User: The target is a group I intron-associated PD-(D/E)XK endonuclease from Bacillaceae: MNEAKKNSHMVGTVSELSVMLEYAKRGYTINLPTTPARYDFIAEKDGRSVKVQVKHGSTFNGERELLGFSKTPYNKRDVDVIAMFDSNDGTIYYIPTDHVEGMTSIRLRIEPYLYSVKSEKALIAEHYKKFIG

The starting design is a 70-residue minibinder: MRRLTYREILIRFVETVYALNGRDPEAALRYWQRLKRRARRRAETEEDLERLETLEQQLVEFLRFIEERS

A model of the two together, with the target as the first chain:
């Protein structure tokens, strides 16, 4: 039996549930799609809804960045917020889909640029720490 | 659409962490403590810290419940 594949799936499930808990503790009702959808859940509060897609982000580049991939380009018609979960510490970054429209990867720079050239492809993670409801 | 309550999500979260760690209470707590230590280094608000403590309390309560029934 492939334990690594089972563990990868369970880490993804932890990511989704963690993000759901953040919305739920703020009073949102969590609604899961019963058929395949581009979002993982819809968070609803006071007649408003937010379509949320969760991405399990892996650290790389010496833990300076967080990277997430999507099979299809991000589209604001299908998803309102991409919640990127850092599997190393449970931090959640909230990215408006507008900021990554048409992209198939998201790179978040977690460490500040002190002695290196700033990458135009990476988003600054500190700018995405605020909850988006 | 299927609606989930906060309690249902929390139970699933705790069960998944437990299963991820071989259904071993001490291993599950060690896994959580590792995540918590890293998250604390990045925490900037009281809300960040309260989230971590809430999840820890729920994990501990779940593990005690399992122990009492064994």
């Amino acid at each position: 039996m492939n334990e690594a594949k089972k563990n990868s799936h369970m880490v993804g499930t932890v990511s989704e549930l963690s993000v759901m808990l953040e919305y739920a503790k703020r009073g949102y009702t969590i609604n899961l799609p019963t058929t395949p959808a581009r979002y993982d859940f819809i968070a609803e509060k006071d007649g408003r809804s937010v379509k949320v897609q969760v991405k399990h982000g892996s650290t790389f580049n010496g833990e300076r960045e967080l990277l997430g991939f999507s099979k299809t380009p991000y589209n604001k018609r299908d998803v309102d917020v991409i919640a990127m979960f850092d599997s190393n510490d449970g931090t959640i970054y909230y990215i408006p889909t507008d900021h990554v429209e048409g992209m198939t990867s998201i790179r978040l720079r977690i460490e500040p640029y002190l002695y290196s050239v700033k990458s135009e492809k990476a988003l600054i993670a500190e700018h995405y720490k605020k909850f988006i409801g | 659409m299927r609606r989930l309550t906060y309690r249902e999500i929390l139970i699933r979260f705790v069960e998944t962490v437990y299963a991820l760690n071989g259904r071993d209470p001490e291993a599950a707590l060690r896994y959580w403590q590792r995540l918590k230590r890293r998250a604390r280094r990045r925490a900037e608000t009281e809300e960040d810290l309260e989230r971590l403590e809430t999840l820890e309390q729920q994990l501990v309560e779940f593990l005690r419940f399992i122990e009492e029934r064994s």

Where does it sit?

Advisor: Its opening loop pairs with the target's backbone at Ile30 and Leu32. Its first helix covers a hydrophobic patch around target Val14, Leu17 and Leu21, its second meets the target's Asn88–Asp89 loop, and its third approaches target Glu22 and Arg26. All structures and outcomes here are computed, with no experiments behind them.

User: Binder Ile9, in the first helix, rests on target Leu17, Met20, Leu21 and Ile30. Arg38, in the second, forms a salt bridge with target Glu63 and touches Asn88 and Asp89. How do I9N and R38N affect the bound state?

Advisor: It is predicted to be greatly destabilised, with no reliable placement. Polar asparagine probably suits the hydrophobic patch poorly, though the two mutations aren't separated.

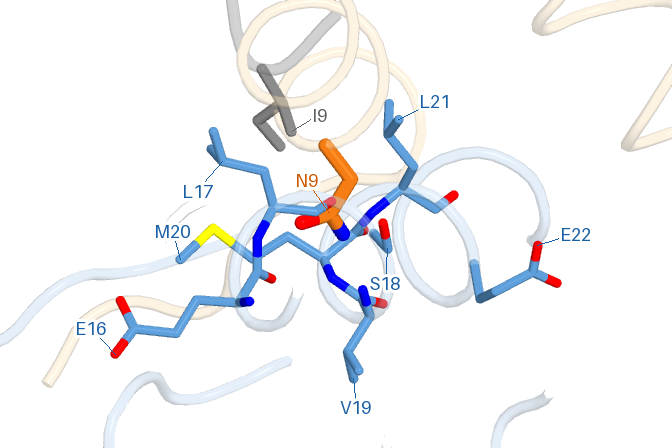
I9N overlaid on the earlier pose near target Leu17, Met20 and Leu21, with the old side chain gray, the new orange and the target blue. Dashes in these pictures mark polar contacts in a single prediction; the text counts only contacts that most of the models share.

User: Binder Leu10 touches target Leu21, and Arg12 touches target Leu17. Do I9Y, L10F, R12L and R38T together help or hurt?

Advisor: They hurt badly in the prediction, leaving the pose uncertain. Neighbouring aromatic rings may crowd the patch, so the starting design remains the baseline.

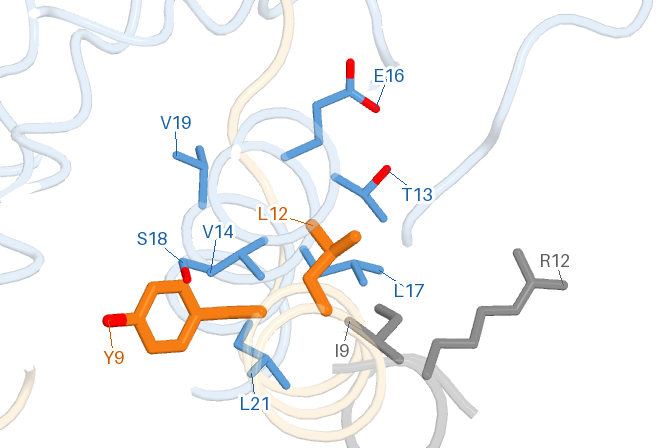
I9Y and R12L overlaid on the earlier pose near target Val14, Leu17 and Leu21.

User: In the binder's opening loop, Arg2 makes a backbone hydrogen bond with target Leu32, and Arg3 touches target Thr29. Binder Arg7 has no lasting contact. What impact do R2L, R3Q, R7A and L10M have on binding?

Advisor: Positive, by prediction, and all are carried forward. Binder Leu2 keeps the backbone bond, Ala7 stays clear, and Met10 only grazes target Leu21. Binder Gln3 adds a hydrogen bond to target Asn31, which may help, as may a new salt bridge from binder Asp48 to target Lys25.

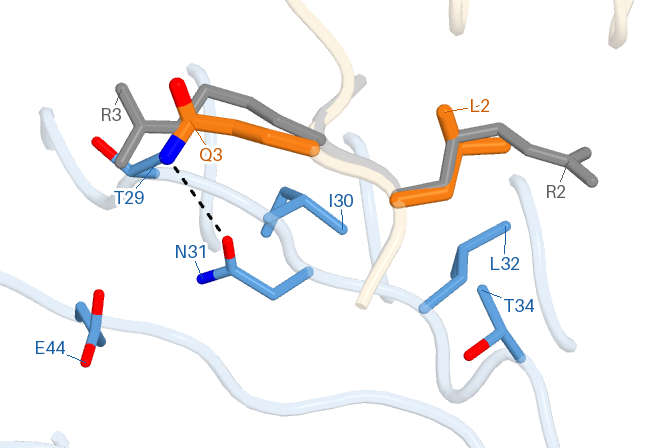
R2L and R3Q beside target Thr29, Asn31 and Leu32.

User: Binder Arg51, in the third helix, now leans on target Lys25 and hydrogen-bonds to its backbone. What's the verdict on R51F?

Advisor: Favourable: predicted binding improves, and Phe51 joins the baseline. The ring lies against target Leu21 and Lys25, and covering their nonpolar surfaces seems to outweigh the lost bond.

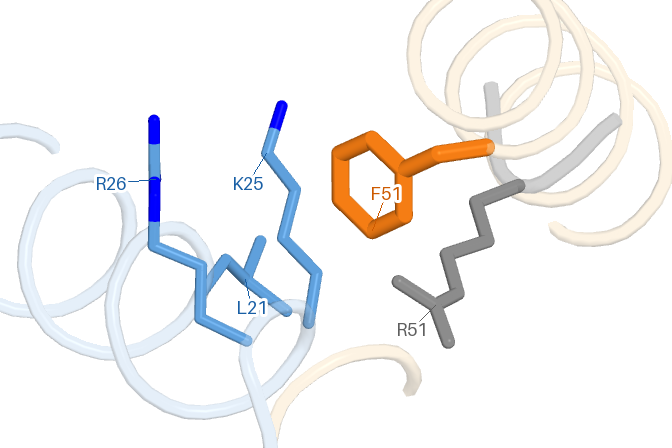
R51F beside target Leu21, Lys25 and Arg26.

User: Binder Ile9 sits against target Met20, Leu21 and Ile30, while binder Asn21, in a loop, has no regular partner. Do I9V and N21T reduce the hold on the target?

Advisor: Yes, the predicted hold is reduced. Binder Val9 keeps the same neighbours, Thr21 gains none, and Arg42 leaves target Thr91. The smaller valine may fill the space less well.

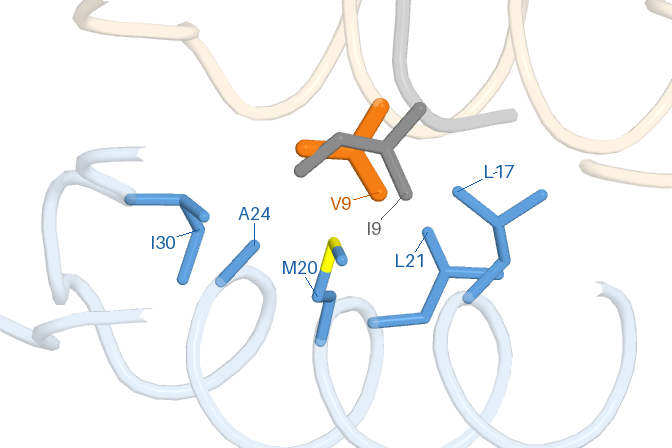
I9V among target Met20, Leu21 and Ile30.

User: Binder Asp48, in the third helix, pairs with target Lys25. Does D48T disrupt association?

Advisor: Yes, severely, in the model. Binder Thr48 hardly reaches the lysine, and Arg42 loses its hydrogen bond to target Gly90's backbone. This baseline appears to depend on the charge pair.

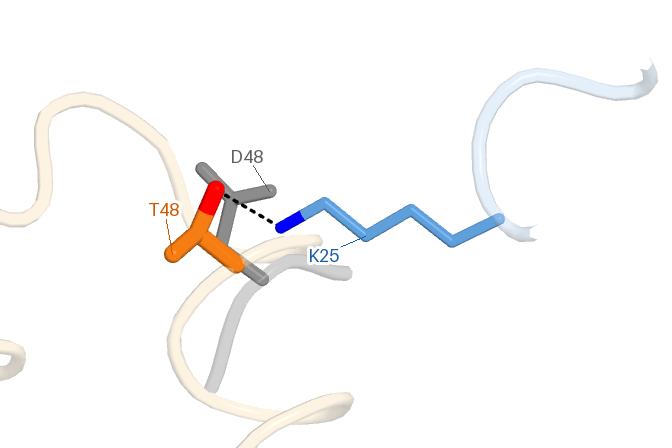
D48T beside target Lys25.

User: Binder Leu2 bonds to target Leu32, Tyr6 covers target Leu21, Ala24 and Lys25, and Met10 grazes target Leu21. Binder Arg42 bonds to the backbone of target Asp89 and Gly90. How do L2V, Y6D, M10Y and R42N affect the bound state?

Advisor: It is predicted to be strongly destabilised, without a dependable pose. Replacing the tyrosine ring with a short acid is one plausible cause.

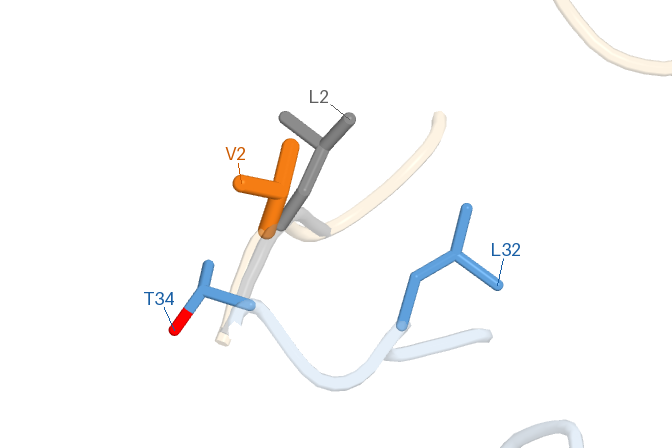
L2V beside target Leu32 and Thr34.

User: Binder Leu20, in the first helix, touches target Met10 and Val11. Binder Arg38 bonds to target Asn88's backbone and touches Asp89. Do L20G and R38N help or hurt?

Advisor: They help greatly in the prediction, and both enter the baseline. Binder Gly20 only brushes target Asn7 and Met10, Asn38 stays against target Asp89, and Tyr31 now reaches target Met10. Removing leucine may make room for that ring, though neither mutation is isolated. Tolerance of Asn38 here points to I9N as the earlier pair's likely problem.

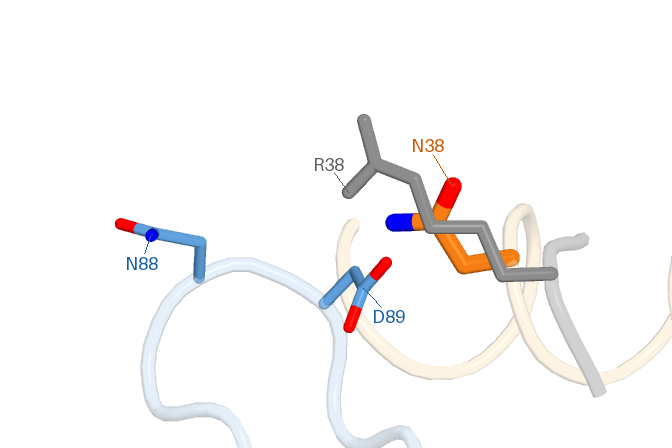
R38N beside target Asn88 and Asp89.

User: Binder Phe13, in the first helix, spans target Val14, Leu17 and Leu21. What impact does F13L have?

Advisor: Strongly negative for predicted binding. Leucine keeps target Val14 and Leu17 but loses Leu21. Binder Met10 now touches that residue, yet apparently cannot replace the ring's coverage.

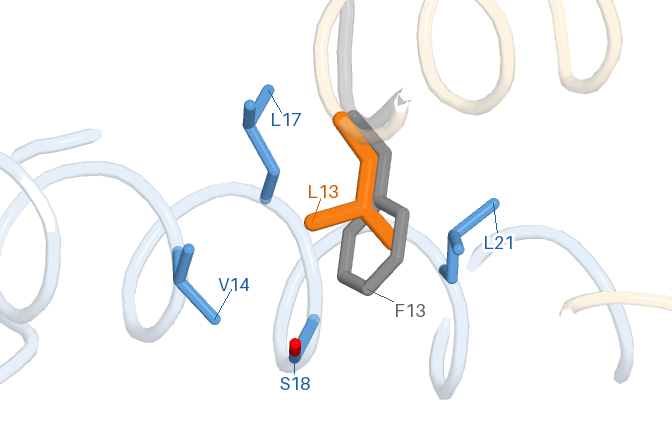
F13L beside target Val14, Leu17 and Leu21.

User: Binder Leu4 bonds to target Ile30's backbone and touches Leu32, Tyr6 covers target Leu21, Ala24 and Lys25, and loop residue Arg23 is free. What's the verdict on L4I, Y6E and R23G combined with F13L?

Advisor: Unfavourable, with weaker predicted binding. Binder Ile4 keeps the bond and adds packing on target Ile30, Gly23 stays free, and Glu6 retains only target Ala24. Binder Leu13 again misses target Leu21. The contacts don't explain why the loss is milder than with F13L alone.

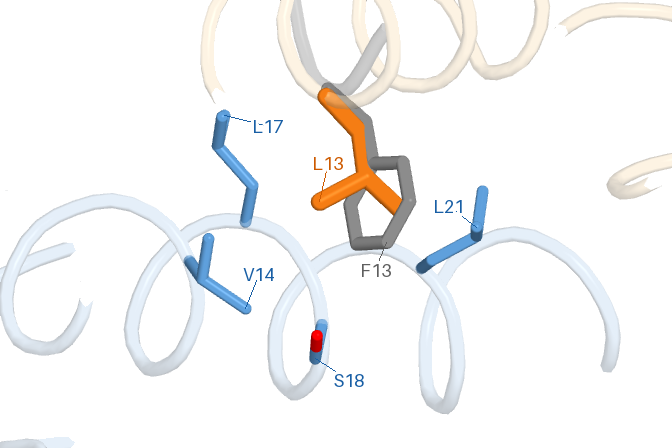
F13L in the combined design, beside target Val14, Leu17 and Leu21.

User: Binder Arg34, in the second helix, hydrogen-bonds to target Asn88's backbone. Does R34Q reduce the hold?

Advisor: Yes, the predicted hold drops sharply. Glutamine finds no stable partner, and binder Arg42 loses a hydrogen bond to target Thr91. The loop probably calls for arginine's reach and charge.

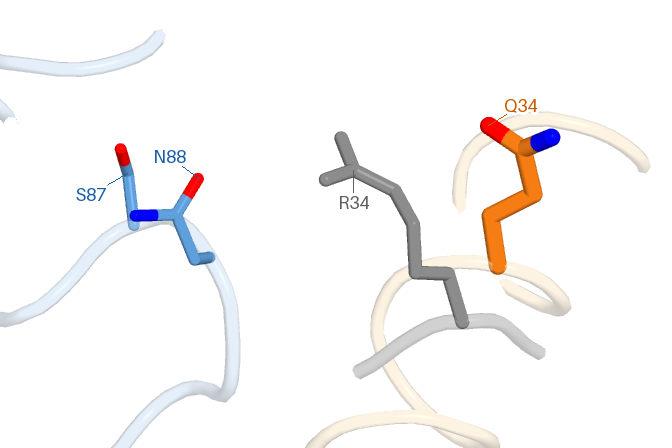
R34Q beside target Ser87 and Asn88.

User: Binder Phe51 lies on target Leu21 and Lys25. Does F51Y disrupt association?

Advisor: Yes, heavily, by prediction. Tyrosine keeps target Lys25 but loses Leu21, and binder Arg42's bond to target Thr91 goes too. The hydroxyl may keep the ring from settling on the leucine.

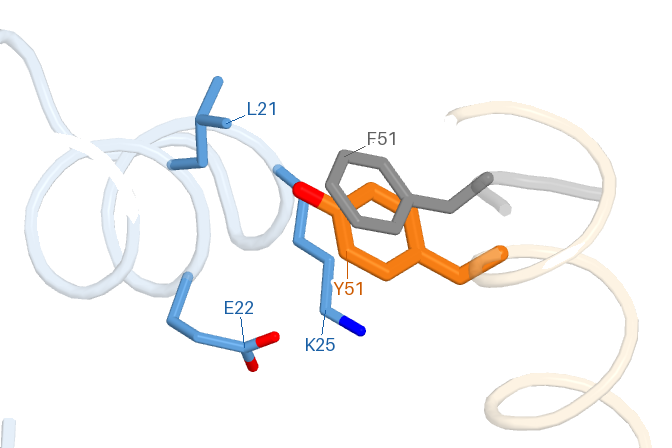
F51Y beside target Leu21, Glu22 and Lys25.

User: Binder Leu4 holds target Ile30 and Leu32, Ile9 sits by target Met20, Tyr31 touches target Met10, and Arg34 bonds to target Asn88. How do L4A, I9L, Y31A and R34M affect the bound state?

Advisor: It is predicted to be much less stable, in a different pose. Both alanines lose contact, binder Leu9 moves to target Val14 and Leu17, and Met34 meets target Leu32. Removing several anchors probably lets the binder slide.

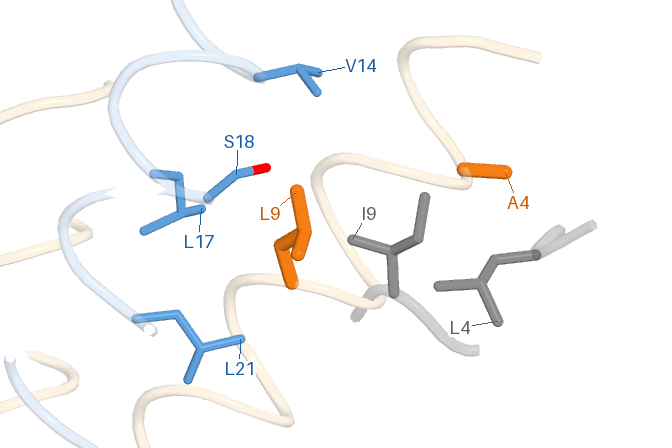
I9L and L4A with target Val14, Leu17 and Leu21, the old binder overlaid on the new pose.

User: Binder Leu55, in the third helix, skims target Leu21, Gly20 skims target Met10, and Leu4 and Phe13 sit as before. Do L4T, F13Y, G20S and L55H help or hurt?

Advisor: They hurt predicted binding considerably, and the pose shifts. Binder Thr4 keeps its backbone bond and His55 meets target Leu21, but Tyr13 loses target Val14, Ser20 sits clear, and Tyr31 leaves target Met10. Added polarity along the hydrophobic face may be responsible.

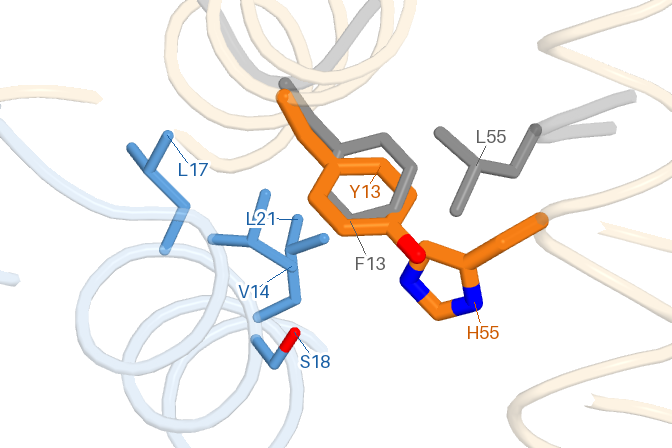
F13Y and L55H near target Val14, Leu17 and Leu21.

User: Binder Val17 lightly touches target Met10 and Val14, and Arg34 bonds to target Asn88. What impact do V17A and R34S have?

Advisor: Very negative, the model suggests. Neither shorter side chain stays in contact. As with R34Q, losing the arginine could be enough.

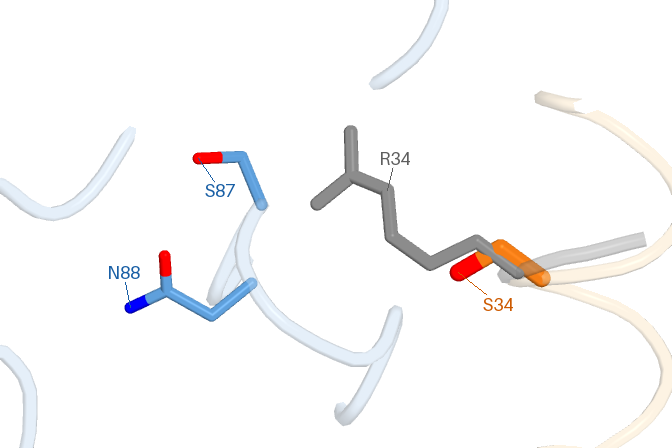
R34S beside target Ser87 and Asn88.

User: Binder Leu35 brushes target Val14, Asp89 and Gly90, while Leu4, Gly20 and Arg34 keep their baseline contacts. What's the verdict on L4G, G20F, R34Y and L35F?

Advisor: Unfavourable, with far weaker predicted binding and no trustworthy pose. Glycine may loosen the opening loop while the added rings crowd the interface.

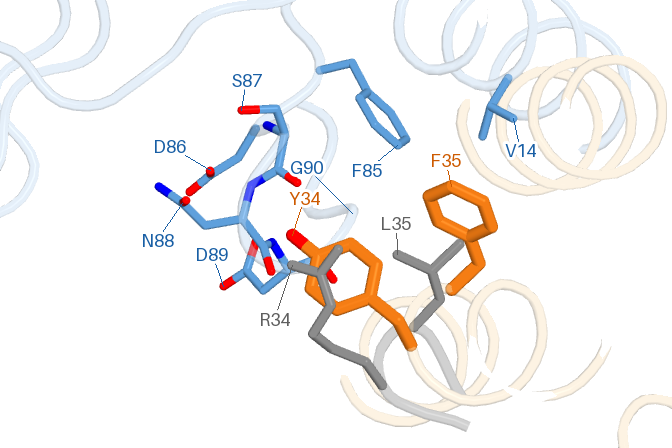
R34Y and L35F overlaid on the earlier pose near target Val14, Asn88 and Asp89.

User: Binder Tyr6, in the first helix, covers target Leu21, Ala24 and Lys25. Does Y6W reduce the hold?

Advisor: Yes, the predicted hold is much reduced. Tryptophan only grazes target Leu21 and Ala24, and binder Arg42 leaves target Thr91. The larger ring seems to fit this surface poorly.

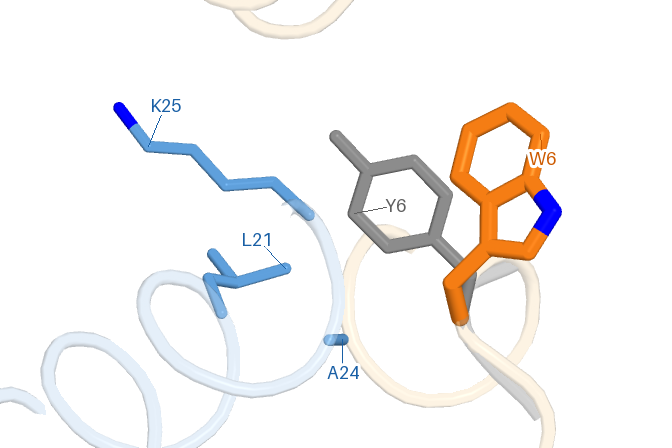
Y6W beside target Leu21, Ala24 and Lys25.

User: Binder Leu2 bonds to target Leu32, Asn38 touches target Asp89, and Ile9 and Phe51 both meet target Leu21. Do L2Q, I9E, N38Y and F51L disrupt association?

Advisor: Yes, drastically in the prediction, with no convincing placement. Burying glutamate among hydrophobic residues is the likeliest culprit, though it isn't isolated.

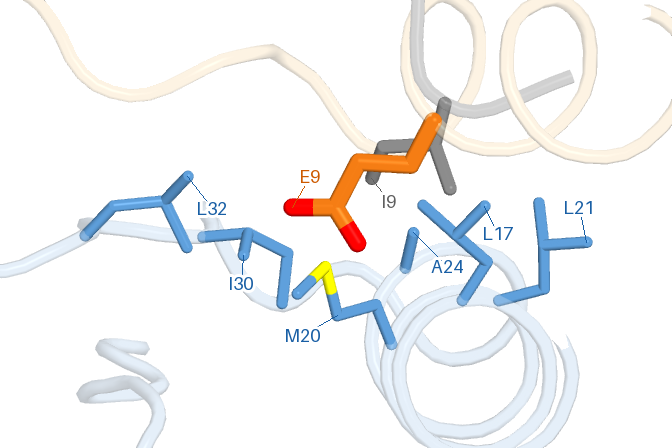
I9E overlaid on the earlier pose near target Met20, Leu21 and Ile30.

User: Binder Asp48 still pairs with target Lys25, in a baseline that now has Gly20 and Asn38. How does D48T affect the bound state here?

Advisor: It is predicted to be stabilised, and Thr48 is kept. The threonine brushes target Asp89, Gly90 and Thr91. Binder Met10 gains packing on target Leu21, Trp32 on target Val14 and Leu35 on target Asp89, while Arg42 leaves target Thr91 and Phe51 leaves target Lys25. The same mutation fared badly before L20G and R38N, which may allow a repacking that offsets the lost salt bridge.

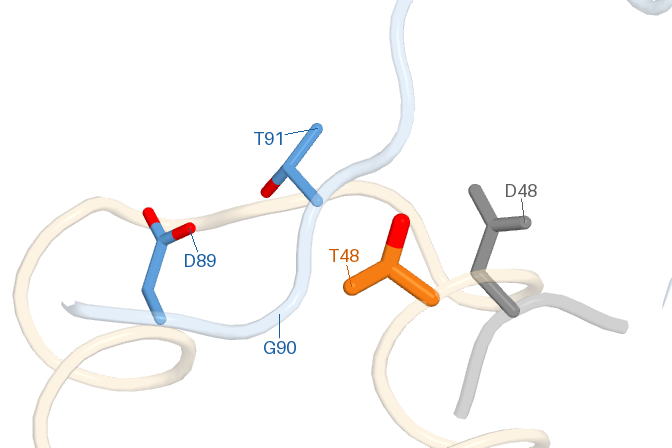
D48T near target Asp89, Gly90 and Thr91, the old binder overlaid on the new pose.

User: Which design is best overall?

Advisor: That one, with a confidently modelled interface and far better predicted binding than the start. It carries R2L, R3Q, R7A, L10M, L20G, R38N, D48T and R51F: MLQLTYAEIMIRFVETVYAGNGRDPEAALRYWQRLKRNARRRAETEETLEFLETLEQQLVEFLRFIEERS

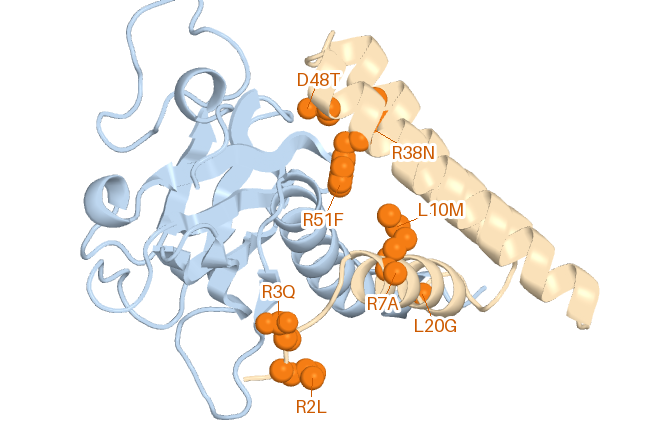
The final complex, with the target pale blue, the binder pale orange and the changed side chains as orange spheres.

User: So what does this target want from a binder?

Advisor: The predictions favour close hydrophobic coverage of target Leu17, Met20, Leu21 and Ile30, using binder Tyr6, Ile9 and Phe13. Shape matters: tryptophan at 6 and leucine at 13 each fare badly alone, and every design replacing Ile9 loses ground. At binder position 51, phenylalanine does better than arginine or tyrosine.

Around that core, they favour an opening loop that pairs with the backbone of target Ile30 and Leu32, with Gln3 bonding to target Asn31. Binder Gly20 and Asn38 are favoured as a pair, and Thr48 only in the design that has both. Binder Arg42 and Asn38 engage the target's Asn88–Asp89 loop. Arg34 looks worth keeping too, since every design without it does much worse, although its bond is absent from the final model.

The predictions argue against polar or charged side chains at binder position 9, stacking up extra rings, and removing several anchors at once.